Biochemist: This site on the betaproteobacterial protein ApaG mixes exposed hydrophobic side chains with charged ones and bare backbone. How does an 83-residue minibinder cover such a surface?

The target sequence: MSNSPLTVQVEPRFLADQSSAGDGIYTFSYTITVTNTATVPMQLIARRWVINDASGHTQEVKGLGVIGQQPLLAPGESFRYTSGCRLQAPSGTMHGSYFVVSEEGERFDVPVPMFVLEADADGAAGTRVLH

The starting binder: RKERRIFPFISREGRIYYYLLVINGKKLHVYILDEDEDPSEFVIDASTDEEAYEKYKAFIEGLKRDAKEVYRIFPNGTQVRVN

A model of the two together, with the target as the first chain:
Amino acid sequence: MSNSPLTVQVEPRFLADQSSAGDGIYTFSYTITVTNTATVPMQLIARRWVINDASGHTQEVKGLGVIGQQPLLAPGESFRYTSGCRLQAPSGTMHGSYFVVSEEGERFDVPVPMFVLEADADGAAGTRVLH
Amino acid sequence: RKERRIFPFISREGRIYYYLLVINGKKLHVYILDEDEDPSEFVIDASTDEEAYEKYKAFIEGLKRDAKEVYRIFPNGTQVRVN
Repeated sequence: MSNSPLTVQVEPRFLADQSSAGDGIYTFSYTITVTNTATVPMQLIARRWVINDASGHTQEVKGLGVIGQQPLLAPGESFRYTSGCRLQAPSGTMHGSYFVVSEEGERFDVPVPMFVLEADADGAAGTRVLH
Repeated sequence: RKERRIFPFISREGRIYYYLLVINGKKLHVYILDEDEDPSEFVIDASTDEEAYEKYKAFIEGLKRDAKEVYRIFPNGTQVRVN
């Protein structure tokens, strides 16, 4: 907590209109807000996700940036984005981390706490397109 | 004037490798990321700021020579091919 340069907020949503239980396709979005709480600029370089579905299958996703960007955040600045994933089961979890570097070259692994993906009849999560 | 900056690159040769080069004073930090491994990191020391920058340039020239496609990446997602 006190050593992490970014805070992370996650808002997951089930996208019923982009899902098909008959085809085993369950589509979710997640909107993430990252905020630089440190006193020097920080750049989000890469992400790593661990995704578990209700069938017990685990996959790891790594990639450069988020939504095609490597946000450079001034002290106090936030970056908000929406991305998505698809499961072959009606529920699962995600957790992971961001690889972050300060302008001085210091590396940080910023954890993203586990959050739940669950298909149900909740409201629309928004129609923003995956990346 | 030399800026303390982050220089991300992508190389493509069937696999995608992400190279992050960070110059901070007399140090060149090199991070290498790929989809199958945890990030690796090493630091190259130099005698002067100018030498650290020259080592950064040498590293990039080697990468451009060894990889089929190399791109410089900018924070907004723009990629510019450099070889």

Structural biologist: We can compare each variant with the current lead, the best design so far. All structures and binding outcomes here are computed, not measured.

Biochemist: Binder N24 touches target E104 and hydrogen-bonds to its backbone. What does N24V do?

Structural biologist: It gives a poorer predicted binder, so N24 stays. The variant cannot be placed reliably on the target; valine's branched shape may fit badly here.

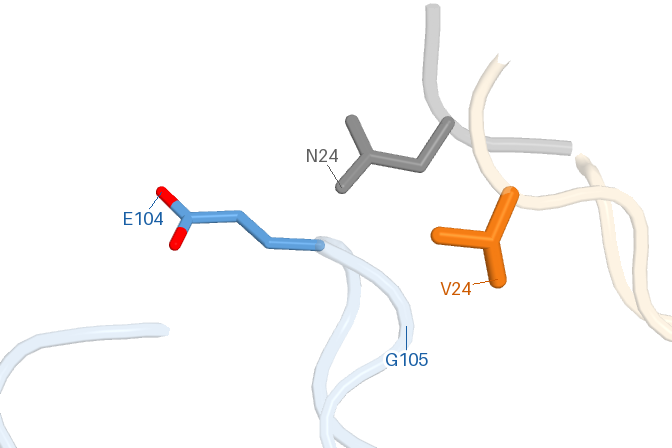
N24V near target E104 and G105, with the old side chain gray, the new one orange and target residues blue. The close-ups each come from a single predicted structure, whose polar contacts are dashed; some don't hold up in repeat predictions, and the text doesn't count them.

Biochemist: R4, in the binder's first strand, only grazes target E103. What about R4M?

Structural biologist: That is a far better predicted binder and becomes the current lead. Methionine lies against target Q43, V101, S102 and E103, suggesting that a flexible, nonpolar chain settles where arginine does not.

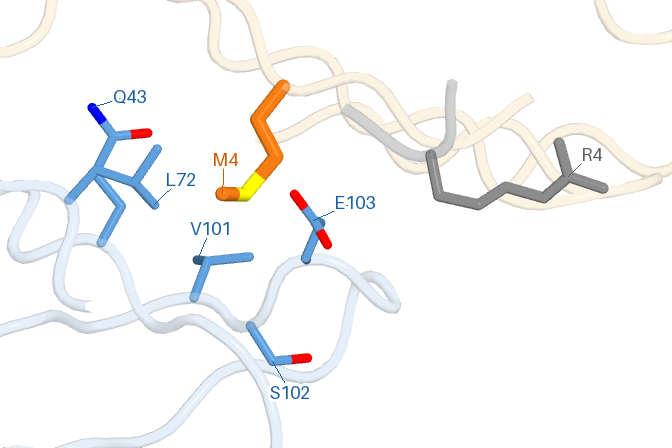
R4M with target Q43, V101, S102 and E103, the old binder overlaid on the new pose.

Biochemist: And P8K, where the proline has no steady target contact?

Structural biologist: The variant is a better predicted binder, and K8 is kept. Lysine makes no steady contact either, and binder I73 leaves target Q70, so the contacts don't explain the gain.

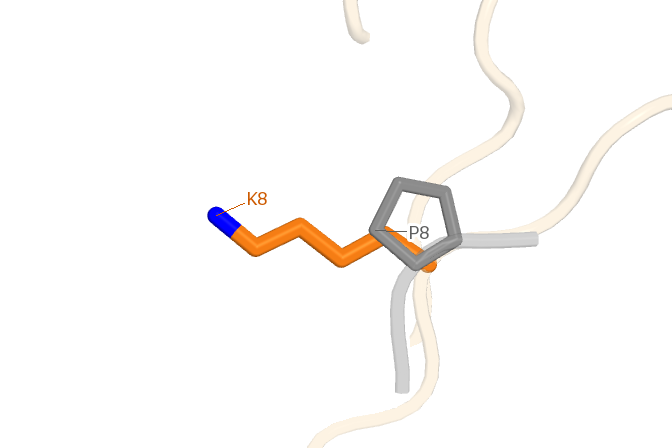
P8K, with no target residue close enough to draw.

Biochemist: Binder loop residue P39 rests on target F99 and R107. How does P39V compare?

Structural biologist: Predicted binding is about the same, so proline stays. Valine covers the same pair and may simply fill the same role.

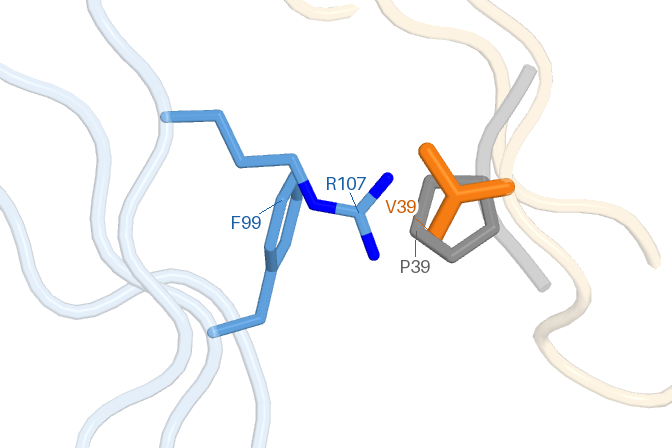
P39V beside target F99 and R107.

Biochemist: V22, in the binder's second strand, sits against target G105. What happens with V22N?

Structural biologist: A far poorer predicted binder results. Asparagine hydrogen-bonds to the backbone of target E103, but binder M4 loses target Q43, S102 and E103. Satisfying the amide may disturb the neighboring packing.

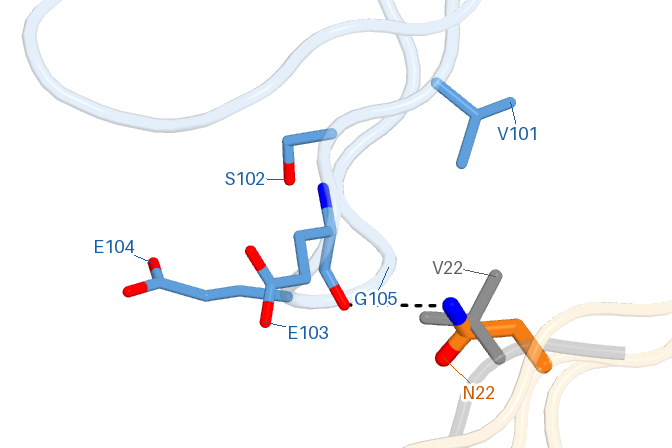
V22N alongside target V101 through G105.

Biochemist: Binder loop residue P75 touches target L72 and shares a backbone-to-backbone hydrogen bond with Q70. What of P75L?

Structural biologist: It is a far poorer predicted binder, with no dependable bound arrangement. Proline's ring probably holds the backbone in position for that bond.

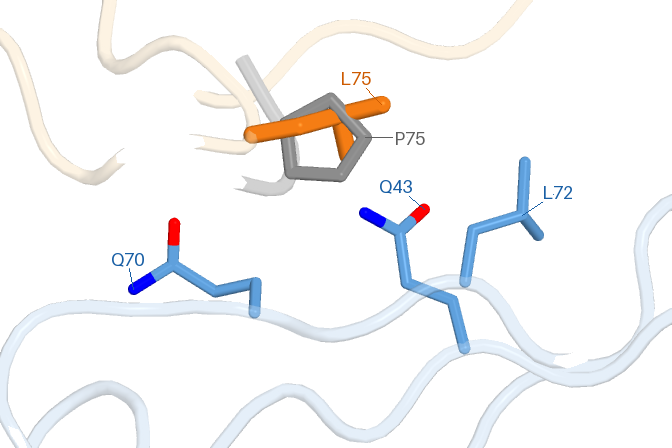
P75L near target Q43, Q70 and L72.

Biochemist: I6, in the binder's first strand, contacts target Q70. Does I6L matter?

Structural biologist: It makes a better predicted binder, now the current lead. Leucine also touches Q70, so the contacts offer no explanation, though branching farther from the backbone may ease the fit.

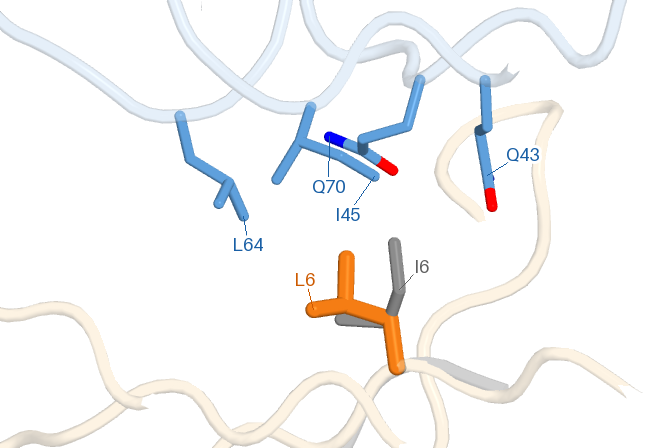
I6L among target Q43, I45, L64 and Q70.

Biochemist: In this lead, binder P39 touches target F99 and R107, and its backbone hydrogen-bonds to R107. What does P39V do here?

Structural biologist: Again it is about as good a predicted binder, and P39 remains. Valine retains only target F99, while binder E37 picks up target G63, perhaps compensating.

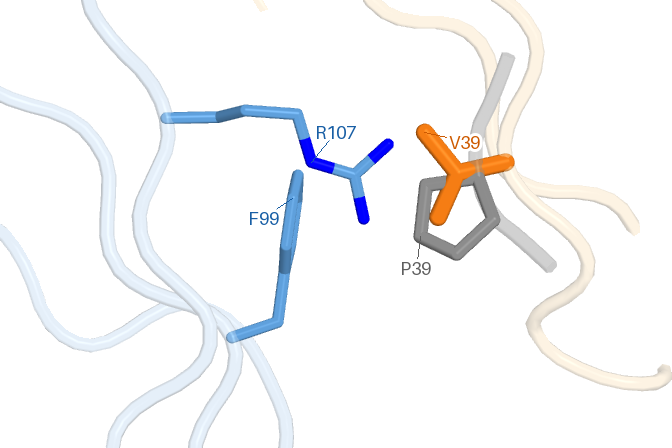
P39V in this background, with target F99 and R107.

Biochemist: Y31, in the binder's third strand, lies against target F99, V101 and R107, and hydrogen-bonds to the backbone of G105 and R107. And Y31R?

Structural biologist: That variant is a far poorer predicted binder, and its placement is uncertain. Arginine can donate hydrogen bonds, but presumably cannot replace the ring's packing, and target R107 may repel it.

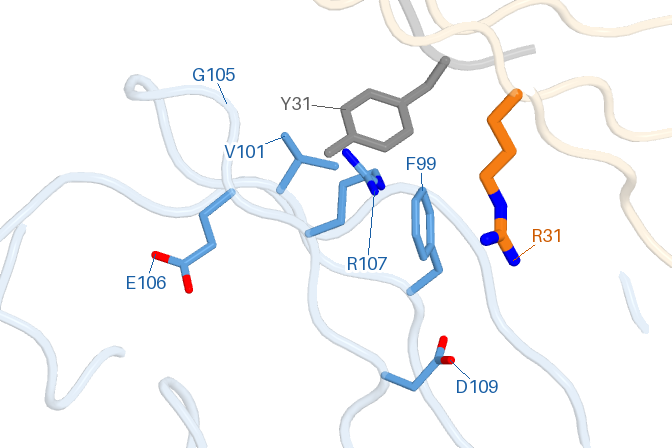
Y31R with target F99, V101, G105 and R107.

Biochemist: Binder M4 currently touches target Q43, S102 and E103. How does M4F fare?

Structural biologist: It comes out a far poorer predicted binder. Phenylalanine keeps those partners and adds target L72 and V101, so the contacts alone don't explain it. The rigid ring may fit less comfortably than methionine.

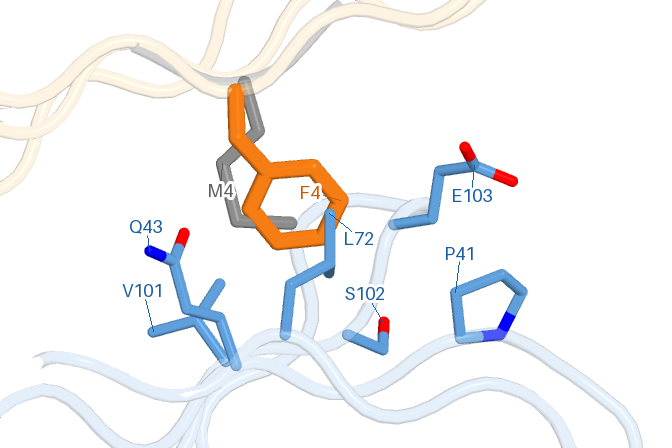
M4F among target Q43, L72, V101, S102 and E103.

Biochemist: What about N24A, with binder N24 now simply resting on target E104?

Structural biologist: It is a comparable predicted binder, and the lead keeps N24. Alanine still touches E104. The amide therefore seems dispensable, which points to shape as valine's problem.

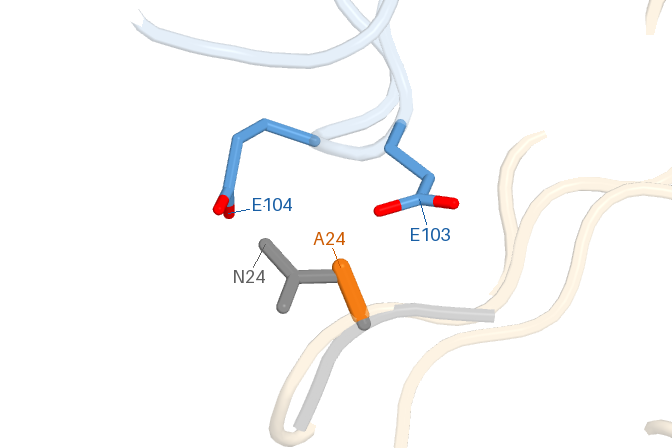
N24A beside target E103 and E104.

Biochemist: Binder L6 contacts target Q70. What follows from L6V?

Structural biologist: A poorer predicted binder, although valine still reaches Q70. Valine and isoleucine both branch at the beta carbon and both trail leucine, so that shape may be unwelcome.

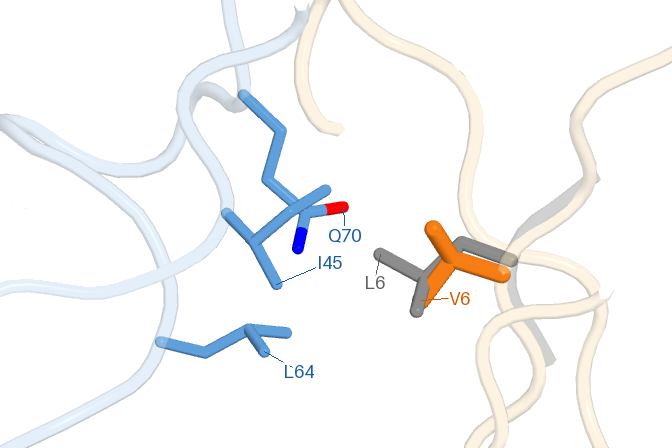
L6V near target I45, L64 and Q70.

Biochemist: Binder loop residue D36 just brushes target K62. And D36W?

Structural biologist: Predicted binding hardly changes, so D36 stays. Tryptophan finds no lasting target contact, and its large surface apparently goes unused.

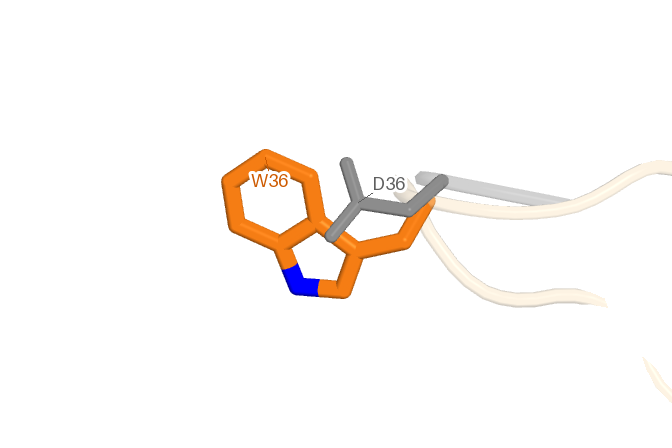
D36W, with no target residue near enough to show.

Biochemist: How about M4Q, replacing the methionine against target Q43, S102 and E103?

Structural biologist: Glutamine makes a poorer predicted binder. It hydrogen-bonds to target Q43 but loses methionine's packing, and binder K2 switches its salt bridge from target E104 to E103. Nonpolar contact seems worth more here than that hydrogen bond.

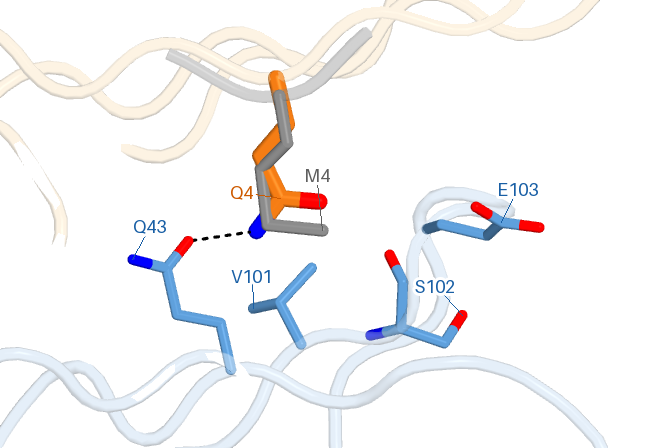
M4Q with target Q43, V101, S102 and E103.

Biochemist: G77, in the binder's sixth strand, skims the target loop at G68, Q69 and Q70. What does G77L do?

Structural biologist: It is a poorer predicted binder. Leucine reaches target L64, G68 and Q70, but binder K2 loses its salt bridge and M4 loses target S102 and E103. The bulk may shift the binder away from those partners.

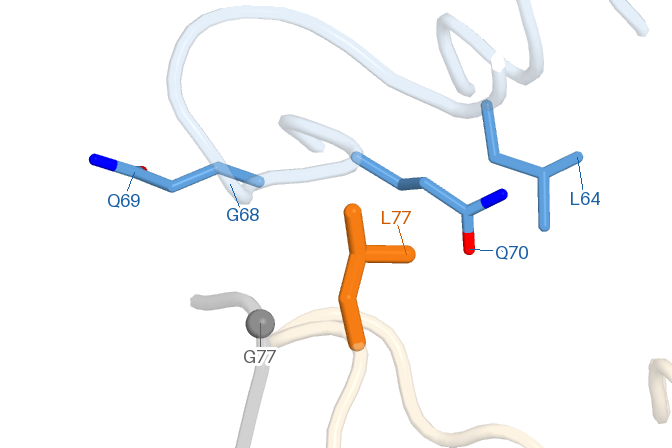
G77L near target L64, G68, Q69 and Q70.

Biochemist: Binder loop residue E37 makes only glancing contact with target K62. What about E37M?

Structural biologist: This substitution yields a better predicted binder and is carried forward. Methionine spreads across target A46, K62, G63 and L64, probably covering nonpolar surface that suits a carboxylate poorly.

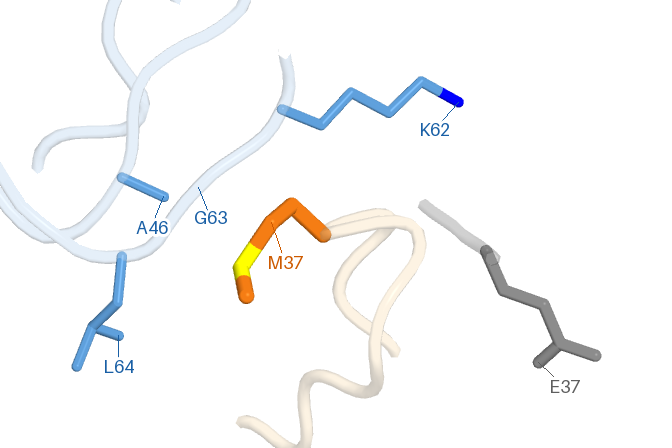
E37M with target A46, K62, G63 and L64, the old binder overlaid on the new pose.

Biochemist: L20, in the binder's second strand, sits on target I45 and V101. And L20F?

Structural biologist: The two are similar predicted binders, so leucine stays. Phenylalanine adds target Q43, but binder M4 loses that contact, and binder K2 and N24 lose their polar bonds to target E104. The changes may cancel.

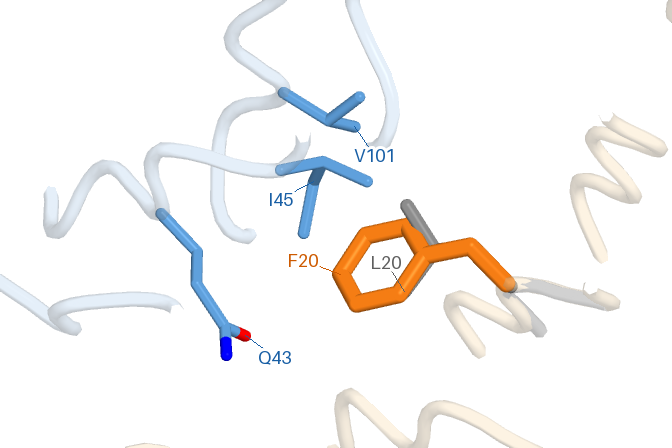
L20F beside target Q43, I45 and V101.

Biochemist: Which design ranks highest overall?

Structural biologist: The one carrying R4M, I6L, P8K and E37M. It is a far better predicted binder than the start, with a confidently modelled interface.

Its sequence: RKEMRLFKFISREGRIYYYLLVINGKKLHVYILDEDMDPSEFVIDASTDEEAYEKYKAFIEGLKRDAKEVYRIFPNGTQVRVN

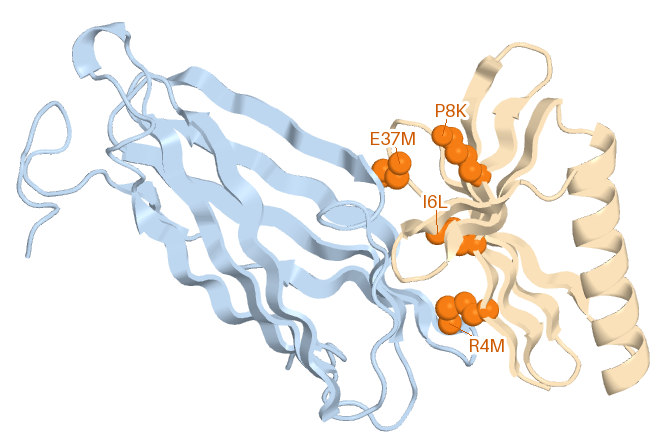
The final complex, with the target pale blue, the binder pale orange and side chains that differ from the start as orange spheres.

Biochemist: So what does this target want from a binder?

Structural biologist: The predictions favor hydrophobic cover for target I45, F99 and V101, supplied by binder L20, Y31, L33 and P39, with the tyrosine also bonding to target backbone. Around that core, they favor flexible methionines at binder positions 4 and 37, leucine at 6, a small nonpolar valine at 22, and proline at 75, whose backbone pairs with target Q70. Lysine at 8 helps for unclear reasons.

Binder position 20 tolerates phenylalanine, 24 alanine, 36 tryptophan and 39 valine. The predictions disfavor arginine, glutamine or phenylalanine at 4, beta-branching at 6 or 24, asparagine at 22, arginine at 31, and leucine at 75 or 77. An added contact seems of little use when it costs packing elsewhere.